Q: How does an antibody grip a site where oily side chains lie among acidic ones? It has to cover the nonpolar surface without burying charges that lack a partner. The target here is an ABM domain-containing protein from Rhodobacterales, and the binder is an antibody Fv.

Target sequence: MIIRIFQVTVHEGKEDEFRDFFLDTALPLMKRQDGLVSITPGLPRPESPQDFTMVMVWTDLGALRAFAGEDWRHAHIHADEANLVKARRLSHYELAESAS

Starting Fv: VH: EVKLQESGGGLVQPGGSMKLSCVASGFSLRYVSMSWVRQSPEKGLEWVAEIKSKFQDSATHYAESVKGKFIISRDDSKSRLYLQMNSLRAEDTGIYYCVLVFYFMNVTIYWGQGTSVTVSS VL: DIQLTQSPAFMAASPGEKVTITCSVSSSIDSYDFHWYQQKSETSPKPWIYGADARASGVPVRFSGSGSGTSYSLTISSMEAEDAATYYCQQISSYHWTFGGGTKLEIK

Backbone model:
């Protein structure tokens, strides 16, 4: 299984508006993808008040590439949303055995 | 579940008016751009109008063929998209779809089932 | 105005045949703004390929998309009867959407 972590830093003063977008719009539109095992939104902590994350688990790289296309390692943010996003990062890991 | 559902179509005489509605469920409509697209045998698929999200002040854009005749609007508290159609002509006949194209992390696209509009004497 | 020209307008293919449908765009666009749809009788168009090469949910792996700039294609590696449909290309550039005229694909 593949862990995909999307991280975004929003512009100062845009945190509340982005939070509403993130939870009420982005998450619902994302969560019914083929091969998506789990999707977990992360909200800012006081230590990094502008930083959001989306932690995804995919069944395999094939499912992820089907979803994201050939340029799957790069996060695309459309111009329509650029006014909120200051920076973004996308990273991928192999899922190891879980411990709880 | 994410769902788009159009209503308000039917038969109308040339020169008449009609208002289409689209109900969005499963997500907040406020933060997405929405469009109307129509389909006819003569012209195929044709984009009609777009209303941008709150992030772009709900700015509106229209195809040249409907500019000045149609008005796209939204009521985010009711999760509804509207298309007011005025001065209707036979060439406005078709199936009208509300469409969401969402660009965040990747592309996601949703279409409603469509509502039929017939402009005929 | 950006125009999309699909080719061929009609074709038929036998089961197992490779099928290629093309879409030419009059001006270069970002491939992320280019999409394919499948439409069967009496249903709405269904998203099929996003951003030139990403499959929508439920789309079989035998479908693939490719291209950039002004030239895009949709390929079926091995035709199946359920693939008979009309396929449309689309671009979204700024505030203006354009669709291709469609390719009607039939099973032989």

A: All structures and binding outcomes here are computed from models of the complex, and none is measured. Numbering runs sequentially along each chain. Binder residues are marked heavy or light, and the rest belong to the target. The reference is the best design so far.

Q: Is heavy Tyr31 to His with heavy Phe104 to Asn a predicted improvement or a regression?

A: A large regression. Heavy Phe104 nestles among target Phe6, Phe18, Phe21, Phe22 and Ala26, whereas Asn reaches only Ala26. Heavy His31 gains a hydrogen bond to the Phe21 backbone but leaves Glu17 and Thr25. Vacating the aromatic pocket is a likely cost, though both mutations may contribute.

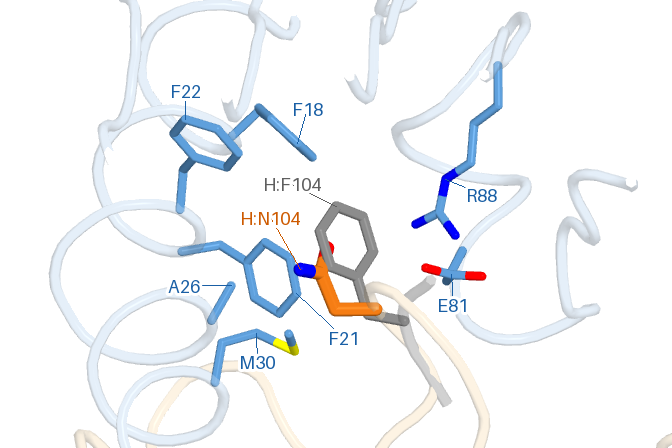
Heavy Phe104 (gray) to Asn (orange), with target residues including Phe18, Phe21 and Ala26 in blue. In every panel, a dashed line is a polar contact in that particular model; the description keeps to bonds found in a majority of the models.

Q: Does heavy Ser28 to Lys with heavy Tyr103 to His improve or worsen predicted binding?

A: It improves it, and this candidate becomes the reference. Heavy Lys28 keeps the backbone hydrogen bonds to target Asp24 and Thr25 and adds salt bridges to Asp20 and Asp24. Heavy His103 still touches His78 and now hydrogen-bonds to it. Either mutation could be responsible.

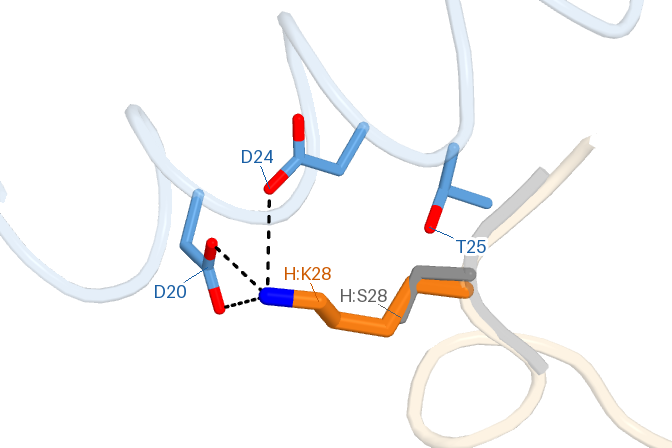
Heavy Ser28 to Lys, beside target Asp20, Asp24 and Thr25.

Q: With heavy His103 to Pro and light Ala54 to Ser, would binding suffer?

A: Yes, severely, in the prediction. Proline cannot make the hydrogen bond to target His78 and may distort the loop. Light Ser54 trades contact with Ala68 for Gly69 and a bond to the Glu70 backbone, while heavy Tyr110 loses its bond to Leu29.

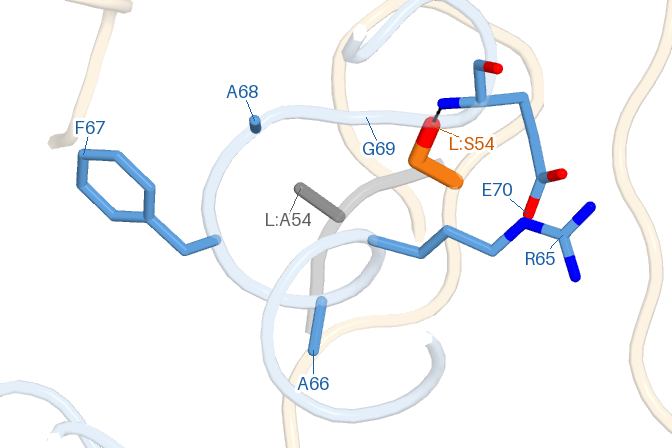
Light Ala54 to Ser, beside target Ala68, Gly69 and Glu70.

Q: Is heavy Lys52 to Arg an improvement or a regression over the reference?

A: Neither; it is predicted to perform on par. Both side chains form a salt bridge with target Asp80, so either positive group seems to serve. Lys stays.

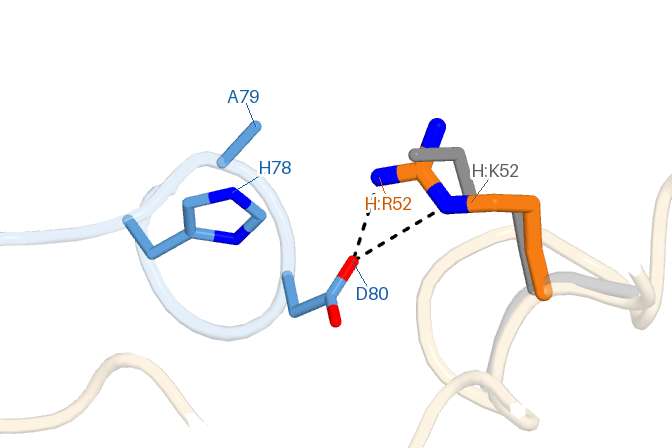
Heavy Lys52 to Arg, near target His78, Ala79 and Asp80.

Q: Can you tell me whether heavy Phe104 to Ile with light Tyr32 to Arg helps or hurts?

A: It hurts predicted binding. Heavy Ile104 retains target Phe18 and Phe21 but loses Phe6, Phe22 and Ala26. Light Arg32 stays against His76 and adds a hydrogen bond. The pocket may need a ring's size and shape, although the two effects are not separated.

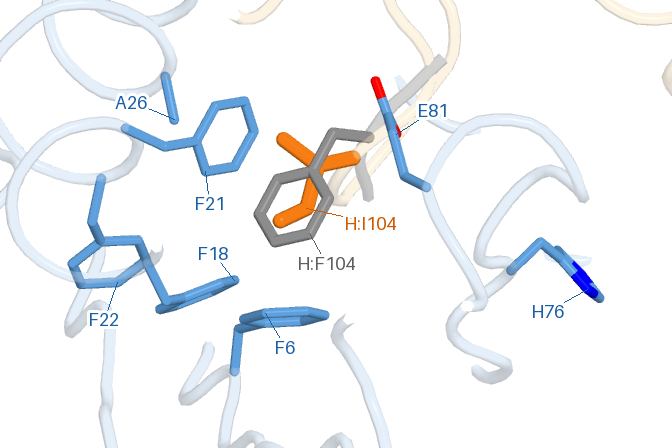
Heavy Phe104 to Ile, with target Phe6, Phe18, Phe21 and Phe22.

Q: Would binding suffer with light Tyr95 to Ser?

A: No, it is expected to hold steady. Neither residue makes lasting contact with the target. Heavy His103 loses its hydrogen bond to His78 at no evident cost, and the reference stands.

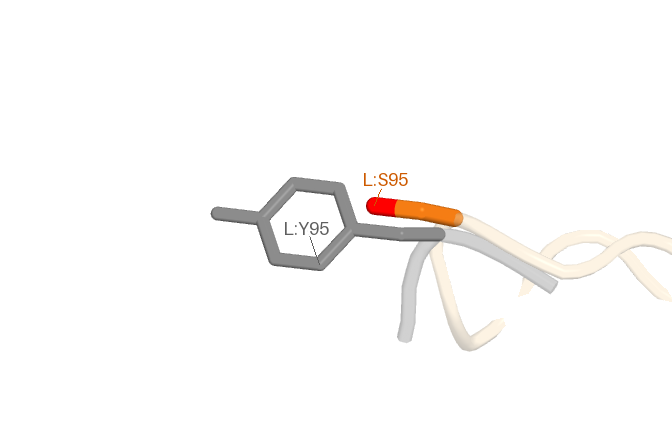
Light Tyr95 to Ser, with no target residue close enough to draw.

Q: Is heavy Val32 to Ile with heavy Phe102 to Trp a step forward or back?

A: A predicted step back. Heavy Ile32 settles against target Thr25 and Leu29, and heavy Trp102 adds a hydrogen bond to Glu81. However, heavy Leu100 leaves Leu29, and heavy His103 and Tyr110 lose hydrogen bonds. The extra bulk may displace its neighbors.

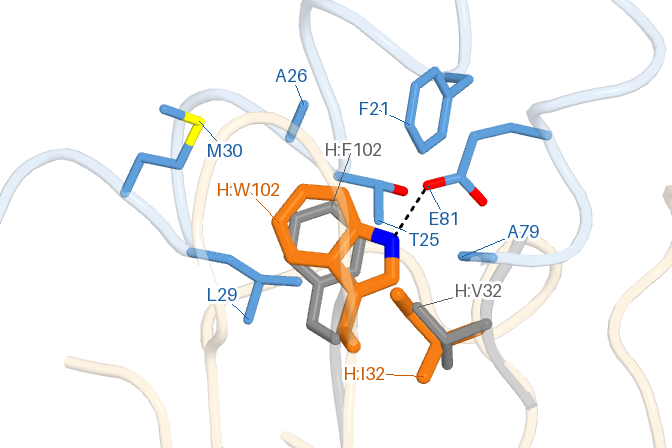
Heavy Phe102 to Trp and Val32 to Ile, with target Phe21, Thr25, Leu29 and Glu81.

Q: Does heavy Phe55 to Leu improve or worsen binding?

A: Neither; it looks neutral in the model, so Phe stays. Leu keeps target Glu17 and Leu84 while giving up Phe21, Glu81 and a backbone bond to Asn83, which suggests those contacts contribute little.

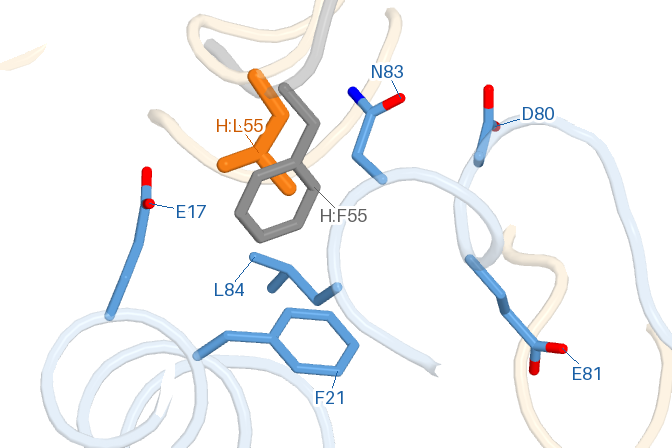
Heavy Phe55 to Leu, near target Glu17, Phe21 and Leu84.

Q: If heavy Thr108 to Leu were made, would binding suffer?

A: No, predicted binding improves, making this the reference. Thr only grazes target Leu29 and Gln33, while Leu rests against Met30, plausibly extending the nonpolar interface. The gain comes despite heavy Lys28 losing Asp20 and heavy His103 losing its bond to His78.

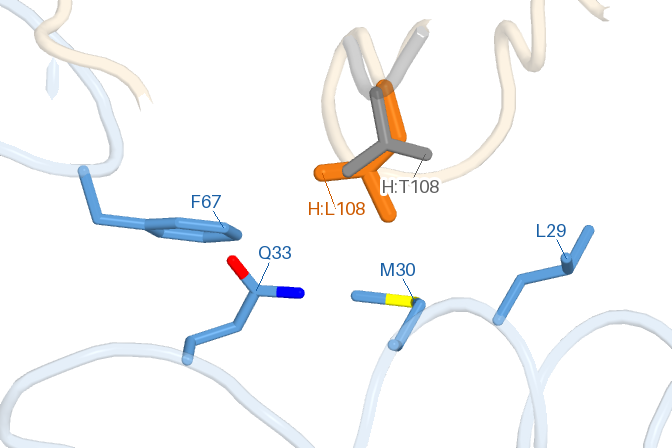
Heavy Thr108 to Leu, with target Leu29, Met30, Gln33 and Phe67.

Q: Is heavy Ser33 to His with light Ile92 to Arg an improvement or a regression?

A: Neither; computed binding is on par, and the pair is not kept. Heavy His33 moves against target Asp80, and light Arg92 forms a new salt bridge with it. Meanwhile heavy Phe104 loses Phe22 and Ala26, and heavy Met105 loses Met54. Polar gains may offset nonpolar losses.

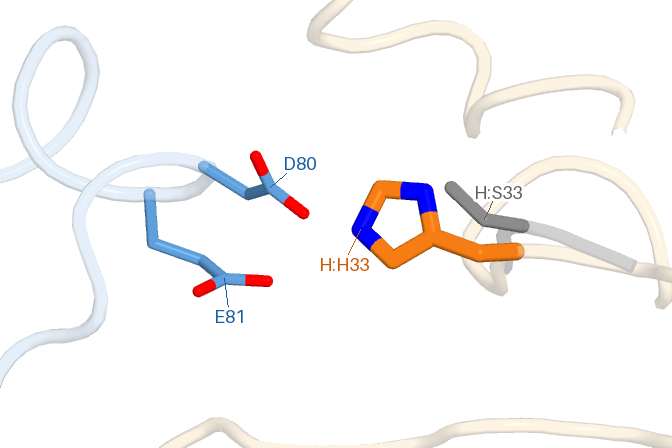
Heavy Ser33 to His, beside target Asp80 and Glu81.

Q: Does heavy Phe27 to Ala with light Arg55 to Val strengthen or weaken predicted binding?

A: It weakens it. Heavy Ala27 cannot reach target Leu29, and heavy Lys28 loses its backbone bonds to Asp24 and Thr25. Light Val55 preserves the backbone bond to Ala66, so the missing ring is the likelier cause, though unproven.

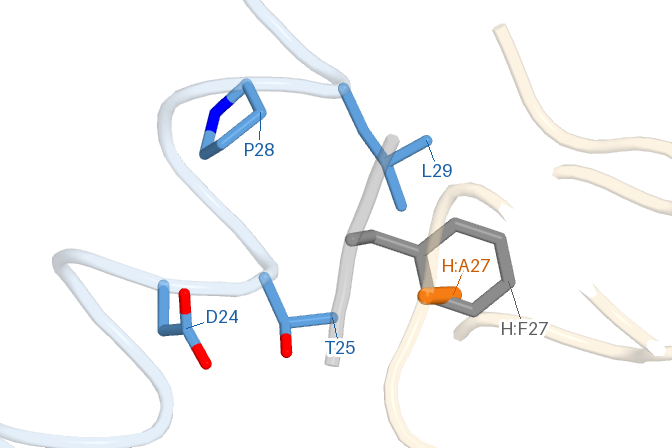
Heavy Phe27 to Ala, with target Asp24, Thr25, Pro28 and Leu29.

Q: Would heavy Asn106 to Glu cost any binding?

A: Yes, binding is predicted to suffer. Glu turns a hydrogen bond with target Arg4 into a salt bridge, keeps Phe67 and adds Ala68. These contacts do not explain the loss; perhaps stripping water from the charge costs more than the bridge repays.

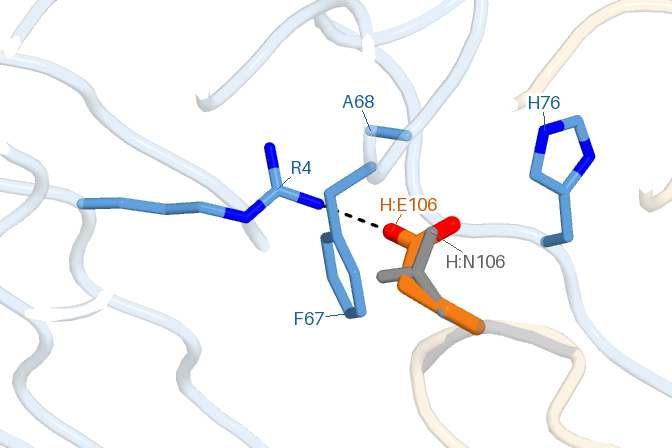
Heavy Asn106 to Glu, near target Arg4, Phe67 and Ala68.

Q: Is heavy Phe27 to Ile with heavy Ser33 to Val better or worse than the reference?

A: Worse, by prediction. Heavy Ile27 touches target Thr25 and Leu29, yet heavy Val2 loses Leu29 and the backbone bonds of heavy Lys28 disappear again. Heavy Val33, like Ser, only brushes Asp80. A branched side chain may not support the loop as the ring does.

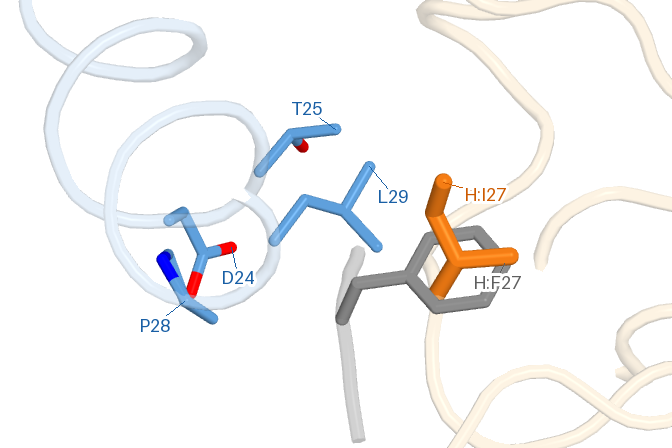
Heavy Phe27 to Ile, with target Asp24, Thr25, Pro28 and Leu29.

Q: Does heavy Phe104 to Glu with light Asp53 to Glu improve or worsen binding?

A: It greatly worsens predicted binding. Heavy Glu104 pairs with target Arg88 but lies near the like charge of Glu81 and keeps only Phe21 from the pocket. Heavy Phe102 and Leu108 both lose Met30. Light Glu53 holds Glu70 but loses Gly69. The disrupted nonpolar core probably dominates.

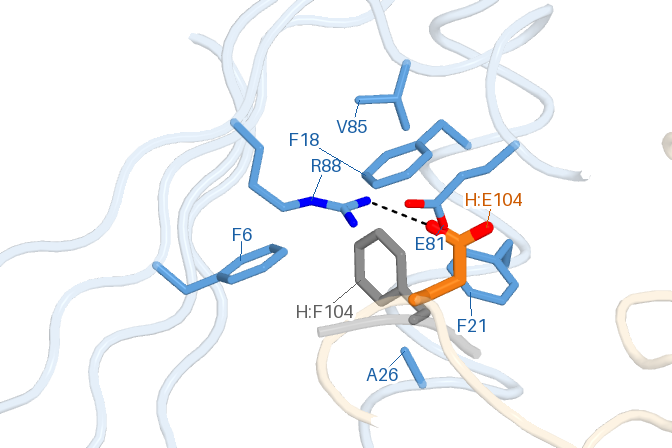
Heavy Phe104 to Glu, with target Phe21, Glu81 and Arg88.

Q: On the current reference, would binding suffer from heavy Lys52 to Arg?

A: No, it again holds steady in the model. The salt bridge to target Asp80 persists, and Lys is retained.

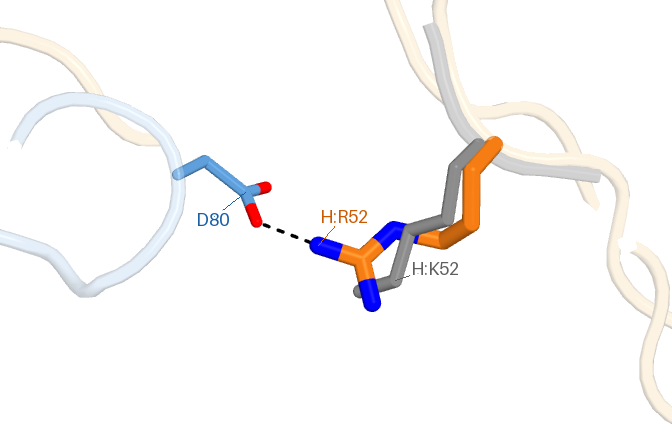
Heavy Lys52 to Arg, beside target Asp80.

Q: Is heavy Lys28 to Val an improvement or a regression?

A: Neither; the prediction is on par, and Lys stays. Val loses the salt bridge to target Asp24 but still touches it and keeps the backbone bonds to Asp24 and Thr25. The charge therefore seems dispensable in this reference.

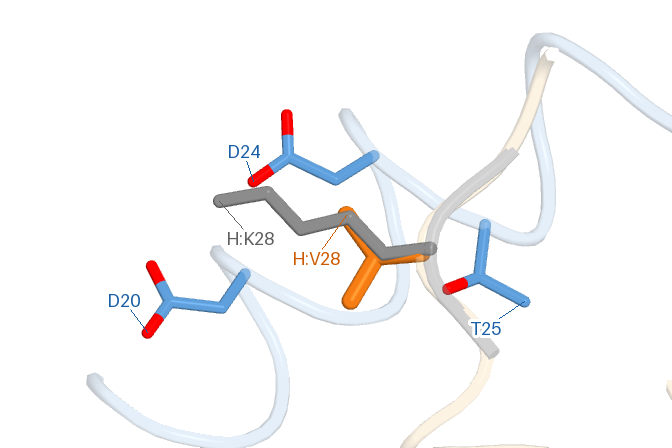
Heavy Lys28 to Val, near target Asp20, Asp24 and Thr25.

Q: Does heavy Tyr110 to Trp with light Ala54 to Asp help or hurt?

A: It hurts modelled binding. Heavy Trp110 touches target Leu29 but lacks tyrosine's bond to its backbone. Light Asp54 bonds to the Gly69 backbone, while light Asp53 loses Gly69 and its bond to Glu70. Either mutation could account for the decline.

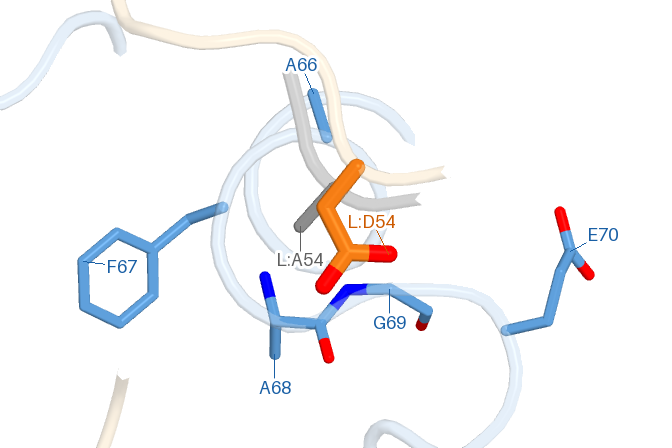
Light Ala54 to Asp, beside target Ala68, Gly69 and Glu70.

Q: If heavy Phe27 to Lys were made, would binding suffer?

A: Yes, the predicted loss is large. Lys finds no stable target contact, heavy Val2 loses Leu29, and heavy Lys28 loses its backbone bonds. Those bonds vanish with Ala, Ile and Lys alike, suggesting that heavy Phe27 positions the neighboring backbone.

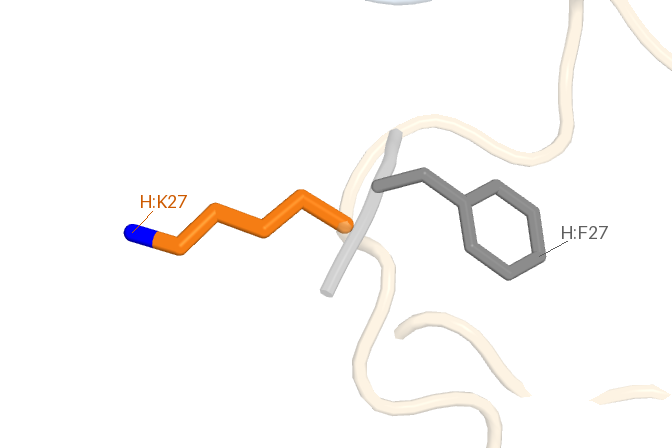
Heavy Phe27 to Lys, with the old binder overlaid on the new pose and no target residue close enough to draw.

Q: Which candidate is best overall?

A: The one carrying heavy Ser28 to Lys, heavy Tyr103 to His and heavy Thr108 to Leu. It is predicted to bind better than the start, with moderate confidence in the modelled interface.

Final Fv: VH: EVKLQESGGGLVQPGGSMKLSCVASGFKLRYVSMSWVRQSPEKGLEWVAEIKSKFQDSATHYAESVKGKFIISRDDSKSRLYLQMNSLRAEDTGIYYCVLVFHFMNVLIYWGQGTSVTVSS VL: DIQLTQSPAFMAASPGEKVTITCSVSSSIDSYDFHWYQQKSETSPKPWIYGADARASGVPVRFSGSGSGTSYSLTISSMEAEDAATYYCQQISSYHWTFGGGTKLEIK

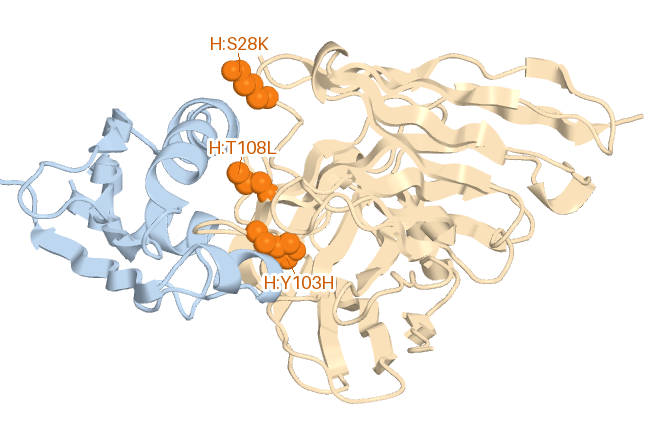
The final complex, with the target pale blue, the binder pale orange and the mutated side chains as orange spheres.

Q: What does this target want from a binder?

A: The predictions favor a nonpolar core built on the third heavy-chain binding loop. Heavy Phe104 fills the target's phenylalanine pocket, and heavy Phe102, Met105 and Leu108 gather around target Met30. They also favor an aromatic ring at heavy position 27 and a hydrogen-bonding Tyr at heavy position 110, both against target Leu29.

The polar contacts allow some latitude: heavy position 52 accepts Lys or Arg opposite target Asp80, and heavy position 28 accepts Lys or Val with its backbone bonds intact. The predictions argue against smaller or charged replacements for heavy Phe27 and Phe104, against Glu at heavy position 106 and, less certainly, against proline or an oversized ring at heavy positions 103 and 102, respectively. A new salt bridge alone does not ensure better predicted binding.